# Designing a minibinder for UDP-glycosyltransferase 87A1-like

Target, UDP-glycosyltransferase 87A1-like from Mesangiospermae: MGAAGTEPAIALHVLAIPYPGRGHVNPMMNLCKLISVRKPDILFTFVVTEEWHGFIGSDNRKPANICFATIPNCIPSELGRAKDFPGFLKAVATKMEAPFEQLLDRLELPVDVIIADTYLDWAVLVGNRRNIPVASLWTMSATVFSLFHHFELLKQNGHFPVELSGM

Starting binder: LKRKIKDILEDDDDDPDEQQFQFFINVGGKLYFIVLKISKDPNKESKIYVIYEDDDGELRVEELEGDAITFFLKLYNN

The predicted pose of the binder on its target:
């Protein structure tokens, strides 16, 4: 039994997993921070690789209801990404799903919602298999032109009946 | 309708602390695009717009009222 009446009960557990890159990690963390201030009864589990946790880990301004969880360094290092960007993208697309599912198996508190970067197509499939709703965060600027092109790409990739893909 | 969507996406109100986030979600096989406008000032209400294709293939835009963050995050939990 926790301390009576001094801590908010957890009403919702949100798991957030960004694409491993600066332009994706920071906006997703910022979103989590903005929500957590308004809703202290939401627990955020922010999932990053061990490498990205090390890059972020000195930022002490994180609200108490945002916690990190890590997956192994299953993809090439960010420091070498530019030398083989296609290989990096392929590793993100193919190597992160299994460690992410293993993390979900380890979590004791059930996950109610996954917020995943649109570039992580496999996260939508993981959520669907586990009956966990997935919201795919789009971190690039959205304009009317970009929105219509993105809808057309999603339709062309056959995701309409039951799946959402960010790519 | 495209002008209404453009106004939503590009219209920064006078709040310099307001930020915008966009999501794609799939509910029951339908694709929804969500625009969340949320201020660093926690006393200001967020704004949520939902853009989707109706059964006739026409784009629709709806604004959600009230405390939209909890509503958005519980969209799938019924």
């Amino acid at each position: 039994m926790g301390a009576a009446g001094t801590e908010p009960a957890i009403a919702l557990h949100v798991l957030a997993i960004p694409y491993p890159g600066r332009g994706h990690v920071n906006p997703m963390m910022n979103l989590c921070k903005l929500i957590s201030v308004r809703k202290p009864d939401i627990l955020f589990t922010f999932v990053v690789t061990e490498e990205w946790h090390g890059f972020i880990g000195s930022d002490n301004r994180k609200p108490a209801n945002i916690c990190f969880a890590t997956i192994p360094n299953c993809i090439p290092s960010e420091l070498g990404r530019a030398k083989d960007f296609p290989g990096f993208l392929k590793a993100v697309a193919t190597k992160m799903e299994a460690p992410f599912e293993q993390l979900l198996d380890r979590l004791e508190l059930p996950v109610d919602v996954i917020i995943a970067d649109t570039y992580l197509d496999w996260a939508v499939l993981v959520g669907n298999r586990r009956n966990i709703p997935v919201a795919s965060l789009w971190t690039m600027s959205a304009t009317v032109f970009s929105l219509f092109h993105h809808f057309e790409l999603l339709k062309q990739n056959g995701h309409f009946p039951v799946e959402l893909s960010g790519m | 309708l495209k002008r209404k969507i453009k106004d939503i996406l590009e219209d920064d109100d006078d709040d310099p602390d307001e930020q915008q986030f966009q999501f794609f979600i799939n509910v029951g096989g339908k694709l929804y695009f969500i625009v969340l406008k949320i201020s660093k000032d926690p006393n200001k209400e967020s704004k949520i717009y939902v853009i989707y294709e109706d059964d006739d293939g026409e784009l629709r835009v709806e604004e959600l009222e009230g405390d939209a963050i909890t509503f958005f995050l519980k969209l799938y939990n019924n």

All structures and outcomes here are computed predictions, and none has been confirmed by experiment.

## The binder's first and second strands

Round 1. For predicted binding, is a binder with glutamate in place of Lys6, tyrosine in place of Ile38 and phenylalanine in place of Lys74 an upgrade or a downgrade?

Result: A downgrade, so the starting binder remains the parent sequence. Tyr38 keeps target Leu34 and Arg38 and adds Ile35, but binder Lys44 loses its backbone hydrogen bond to that arginine, perhaps displaced by the larger ring. Glu6 still touches target Val144, and position 74 makes no lasting contact. No single mutation can be blamed.

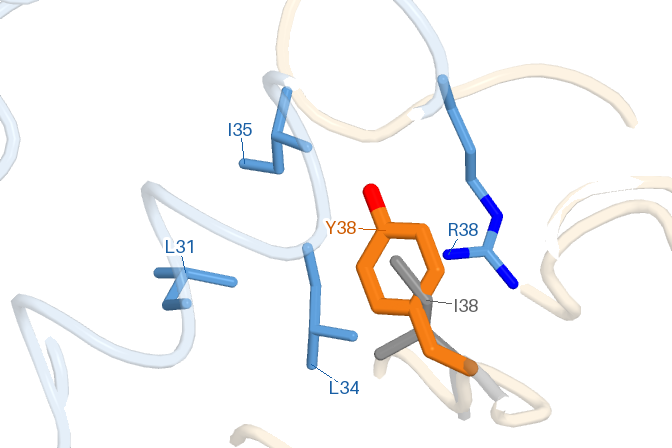
Tyrosine (orange) in place of Ile38 (gray), with target Leu31, Leu34, Ile35 and Arg38 (blue). These views use one predicted model apiece and draw its polar contacts as dashes; the text follows the consensus of the predictions, so the two can differ.

Round 2. Is the binder predicted to bind better with isoleucine in place of Gln22, threonine in place of Val27 and valine in place of Tyr76?

Result: Yes, better, and all three are kept. Ile22 preserves the backbone hydrogen bond with target Trp138 and now also rests against that residue and Leu147. Val76 trades target Pro133 for Val113 and Ala135, while position 27 stays off the interface. Added nonpolar contact is a plausible cause.

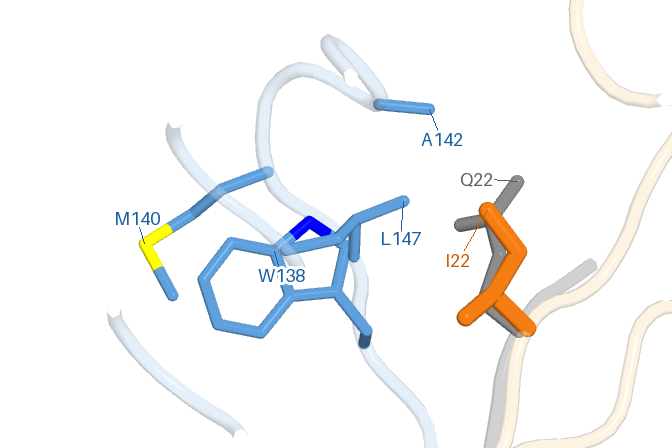
Isoleucine in place of Gln22, with target Trp138, Met140, Ala142 and Leu147.

Round 3. What happens to modelled binding with isoleucine in place of Phe33?

Result: It is roughly unchanged, and Phe33 stays. Isoleucine holds on to target Phe151 and exchanges Leu147 for Phe148, suggesting that this hydrophobic patch needs no ring at binder position 33.

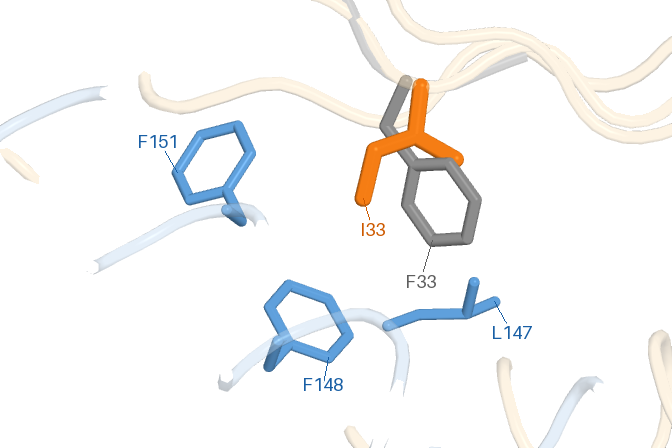
Isoleucine in place of Phe33, with target Leu147, Phe148 and Phe151.

Round 4. Does the parent sequence lose or gain predicted affinity with isoleucine in place of Phe21 and methionine in place of both Leu31 and Phe33?

Result: It loses a great deal, and the mutations are dropped. Phe21 spans target Asn30, Leu31, Leu34 and Leu137, whereas isoleucine reaches only the target's Leu31. Both methionines retain their predecessors' contacts, so the missing ring at 21 is the likeliest cause.

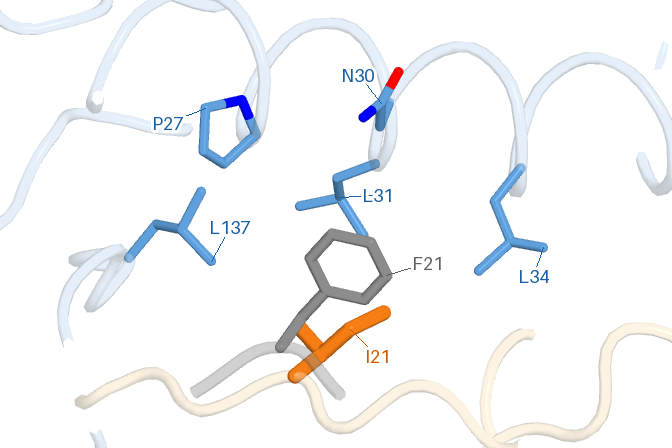
Isoleucine in place of Phe21, with target Asn30, Leu31, Leu34 and Leu137.

## The binder's helices and sheet

Round 5. True or false: leucine in place of Asn77 weakens predicted binding.

Result: False, predicted binding strengthens, and Leu77 joins the parent sequence. Near the end of the second helix, asparagine meets only target Val113, while leucine also reaches Leu12 and Asp112. A nonpolar side chain probably covers this largely hydrophobic spot better than an amide.

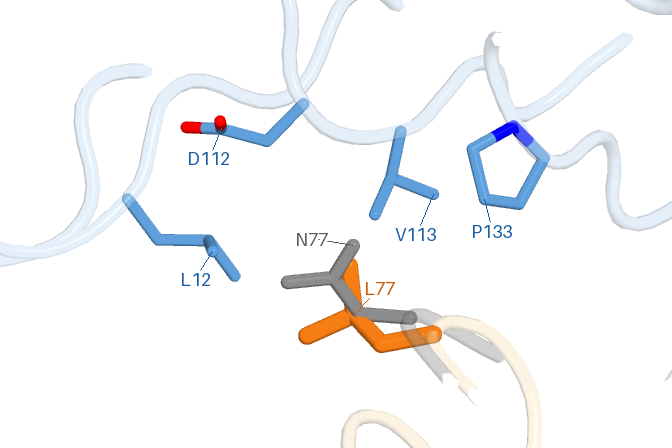
Leucine in place of Asn77, with target Leu12, Asp112, Val113 and Pro133.

Round 6. Is a binder with asparagine in place of Leu9 and glutamine in place of both Phe23 and Glu53 a predicted upgrade or downgrade?

Result: A large downgrade, so nothing is kept. The variant cannot be placed reliably on the target. In the parent sequence, Leu9 touches target Val144 and Leu147, Phe23 lies against target Leu31, Ser136 and Leu137, and Glu53 forms a salt bridge with target Lys155. Putting amides into hydrophobic sites while removing a charge pair probably costs too much.

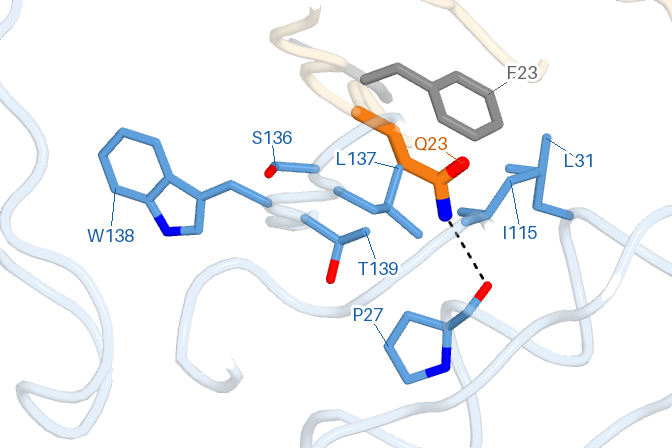
Glutamine in place of Phe23, with target Leu31, Ser136, Leu137 and their neighbours.

Round 7. Is binding expected to be better with methionine in place of Phe21, lysine in place of Ile22 and glutamine in place of Asp67?

Result: No, far worse, and the parent sequence stands. Met21 retains only target Leu31. Lys22 keeps the backbone hydrogen bond, but its side chain meets target Ala142 instead of Trp138 and Leu147. In a loop, Gln67 loses the salt bridge to target Lys39. Any of these losses could contribute.

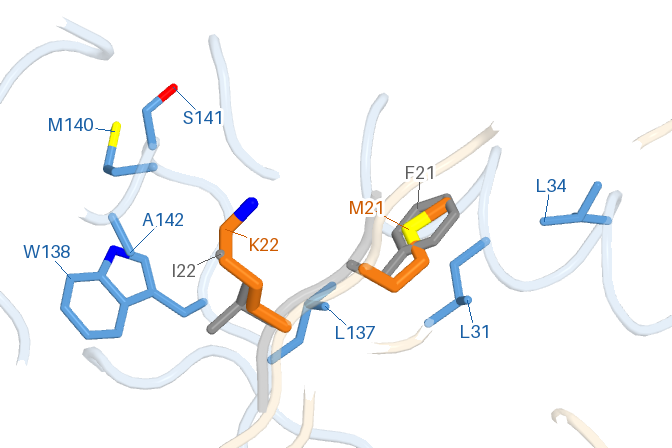
Lysine in place of Ile22 and methionine in place of Phe21, with target Leu31, Leu34, Trp138 and Ala142.

Round 8. What happens to computed binding if we go with asparagine in place of Ser39?

Result: Very little, and Ser39 stays. Either residue, on the second strand, makes a backbone hydrogen bond to target Arg38, which may explain why the swap hardly matters.

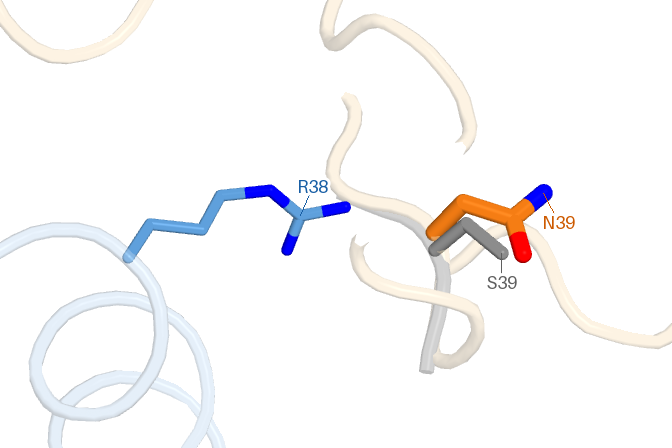
Asparagine in place of Ser39, with target Arg38.

Round 9. Does the binder lose or gain predicted affinity with methionine in place of Phe24?

Result: It loses predicted affinity, so Phe24 is retained. From the first strand, the ring touches target Trp138, Leu147, His150, Phe151 and Leu154. Methionine keeps only the tryptophan and the backbone hydrogen bond with target Ser136. Being hydrophobic seems insufficient here without the ring's breadth.

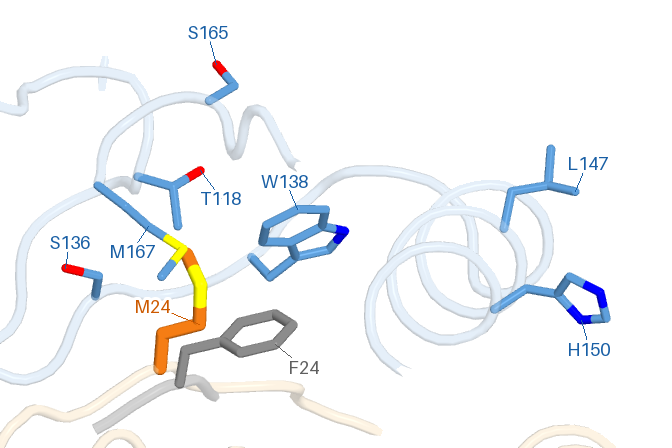
Methionine in place of Phe24, with target Ser136, Trp138, Leu147 and His150.

Round 10. True or false: modelled binding weakens with leucine in place of Lys2, glutamate in place of Lys6, valine in place of Ile69 and isoleucine in place of Val76.

Result: True, and all four are discarded. On the first helix, position 2 moves from target Val144 to Phe148, while Glu6 stays on target Val144. On the second, the shorter Val69 loses target Arg38 and Ile76 loses target Pro133. A poorer fit of the second helix is possible, though no mutation is isolated.

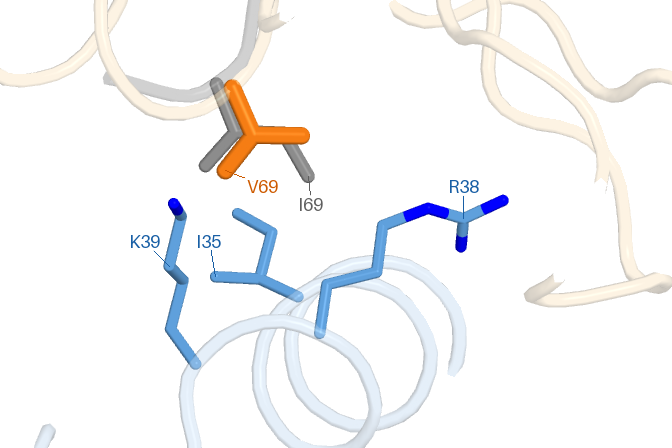
Valine in place of Ile69, with target Ile35, Arg38 and Lys39.

## The binder's strands against the target's helices

Round 11. Is a binder with valine in place of Ile25, leucine in place of Phe33, isoleucine in place of Val35 and serine in place of Thr70 a predicted upgrade or downgrade?

Result: An upgrade, and all four carry forward. Val25 still touches target Ala135, Ser70 preserves a hydrogen bond to target Lys39, and position 35 has no stable target partner. Leu33 shifts from target Leu147 to Phe148, much as isoleucine does without benefit. Binder Ile51 and Phe72 pick up target Phe148 and Ala135, respectively, but the contacts do not reveal which mutation helps.

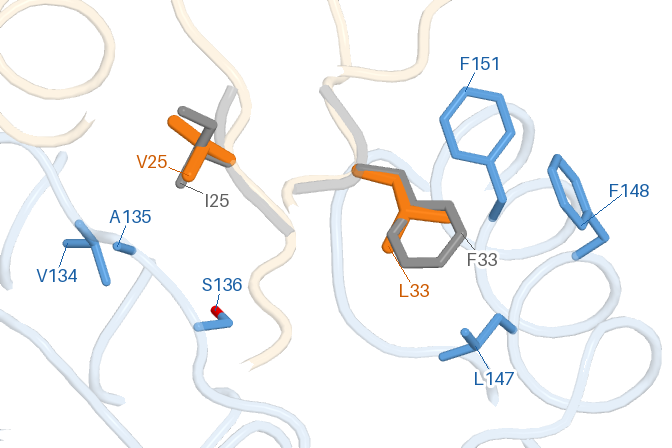
Leucine in place of Phe33 and valine in place of Ile25, with target Ala135, Leu147, Phe148 and Phe151.

Round 12. Is predicted binding better with glutamine in place of Lys6, phenylalanine in place of Gln19, leucine in place of Phe24 and lysine in place of Ile38?

Result: No, much worse, and none is adopted. No dependable bound arrangement emerges, leaving only the old contacts as clues. Lys6 touches target Val144, and Gln19 target Leu34. Leucine may underfill the broad site of Phe24, and Lys38 would bring positive charge beside target Leu34 and Arg38.

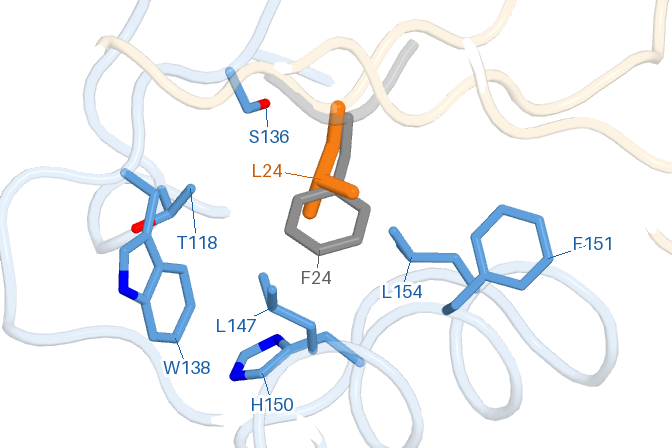
Leucine in place of Phe24, with target Trp138, Leu147, His150, Phe151 and Leu154.

Round 13. What happens to expected binding with tyrosine in place of Leu59?

Result: Nothing really, so Leu59 remains. On the fourth strand, tyrosine keeps target Phe148, adds Phe151 and hydrogen bonds to Glu152. However, binder Leu33 and Ile51 lose touch with target Phe148, which may cancel the gain.

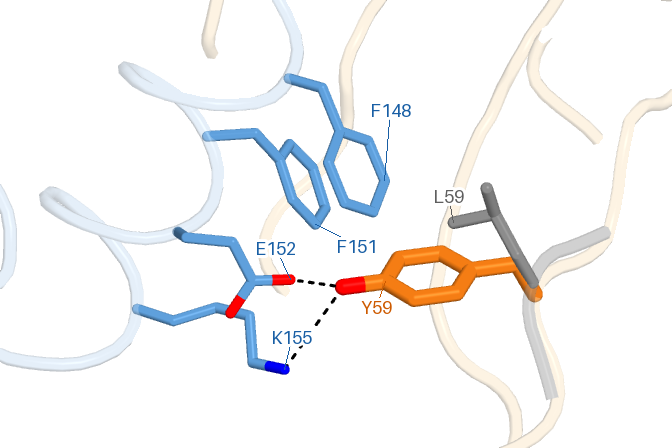
Tyrosine in place of Leu59, with target Phe148, Phe151, Glu152 and Lys155.

Round 14. Does the binder lose or gain computed affinity with glutamate in place of Lys6, aspartate in place of Gln19 and asparagine in place of Ser39?

Result: Neither, and the parent sequence is unchanged. Asp19 stays beside target Leu34 and adds a hydrogen bond to Asn30, while binder Ile38 loses target Arg38. Glu6 and Asn39 keep the existing contacts. Tolerance of Glu6 here hints that its companion mutations account for rounds 1 and 10.

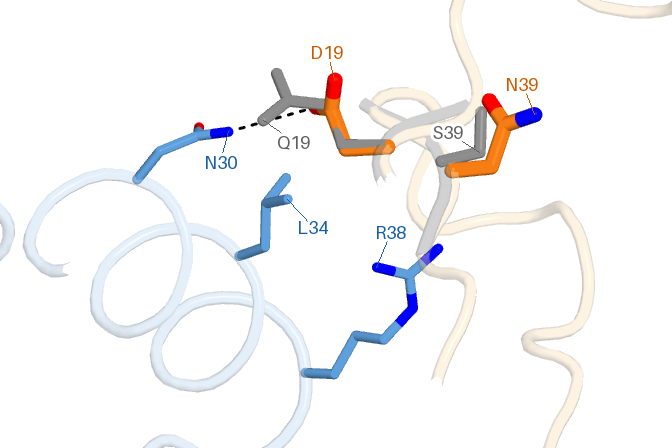
Aspartate in place of Gln19 and asparagine in place of Ser39, with target Asn30, Leu34 and Arg38.

Round 15. True or false: predicted binding weakens with leucine in place of Lys2, glutamate in place of Gln19 and leucine in place of Phe23.

Result: False; it barely shifts, and the mutations are not kept. Leu23 retains target Leu137 but gives up Leu31 and Ser136. Leu2 adds target Phe148, possibly compensating, and Glu19 still meets target Leu34. Position 23 seems to accept a smaller nonpolar side chain, at least in this combination.

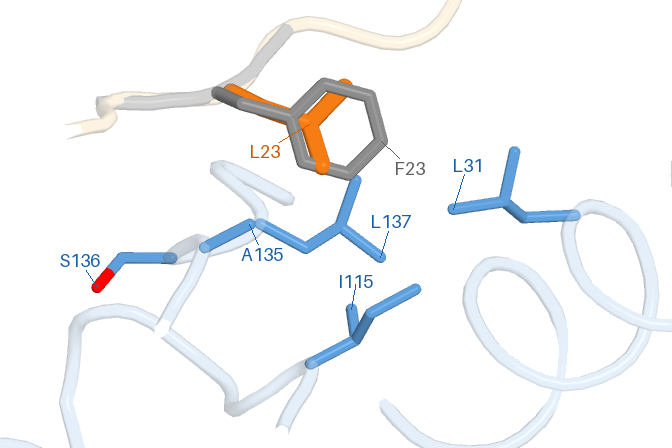
Leucine in place of Phe23, with target Leu31, Ser136 and Leu137.

## The whole interface

The best design comes from round 11, includes the mutations of rounds 2 and 5, and is predicted to bind far better than the starting binder.

Final binder: LKRKIKDILEDDDDDPDEQQFIFFVNTGGKLYLIILKISKDPNKESKIYVIYEDDDGELRVEELEGDAISFFLKLVLN

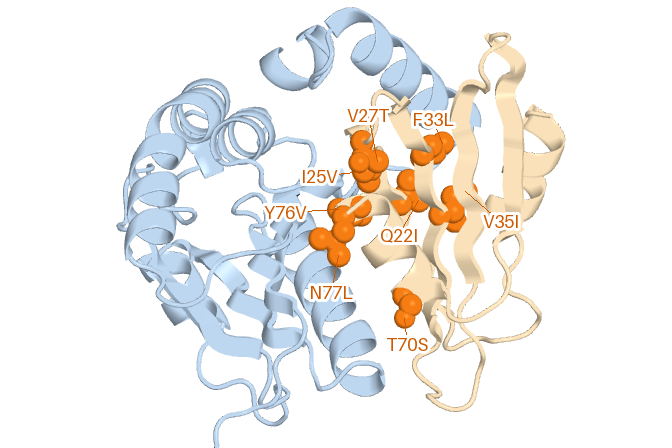
The final complex, with the target pale blue, the binder pale orange and side chains that differ from the start as orange spheres.

The predictions favor a binder whose first strand pairs, through the backbone at positions 22 and 24, with target Trp138 and Ser136, and carries hydrophobic side chains. Phenylalanine at 24 has direct support, while phenylalanine at 21, isoleucine at 22 and a nonpolar residue at 23 are inferred from combined mutations.

Around that strand, they favor leucine at 77, and probably valine at 76, near target Val113. Positions 33 and 59, facing target Phe148 and Phe151, accept aliphatic or aromatic side chains. The best design also keeps Leu9 on target Val144, Ile38 and Ile69 against the target helix bearing Arg38, and salt bridges from Glu53 and Asp67 to target Lys155 and Lys39.

The predictions argue against removing the rings at 21 and 24 and, less certainly, against polar or charged side chains at 9, 22, 23 and 38. Variants with an extra hydrogen bond at 19 or 59 show no computed gain, so well-fitted nonpolar contact appears to be what this target rewards most.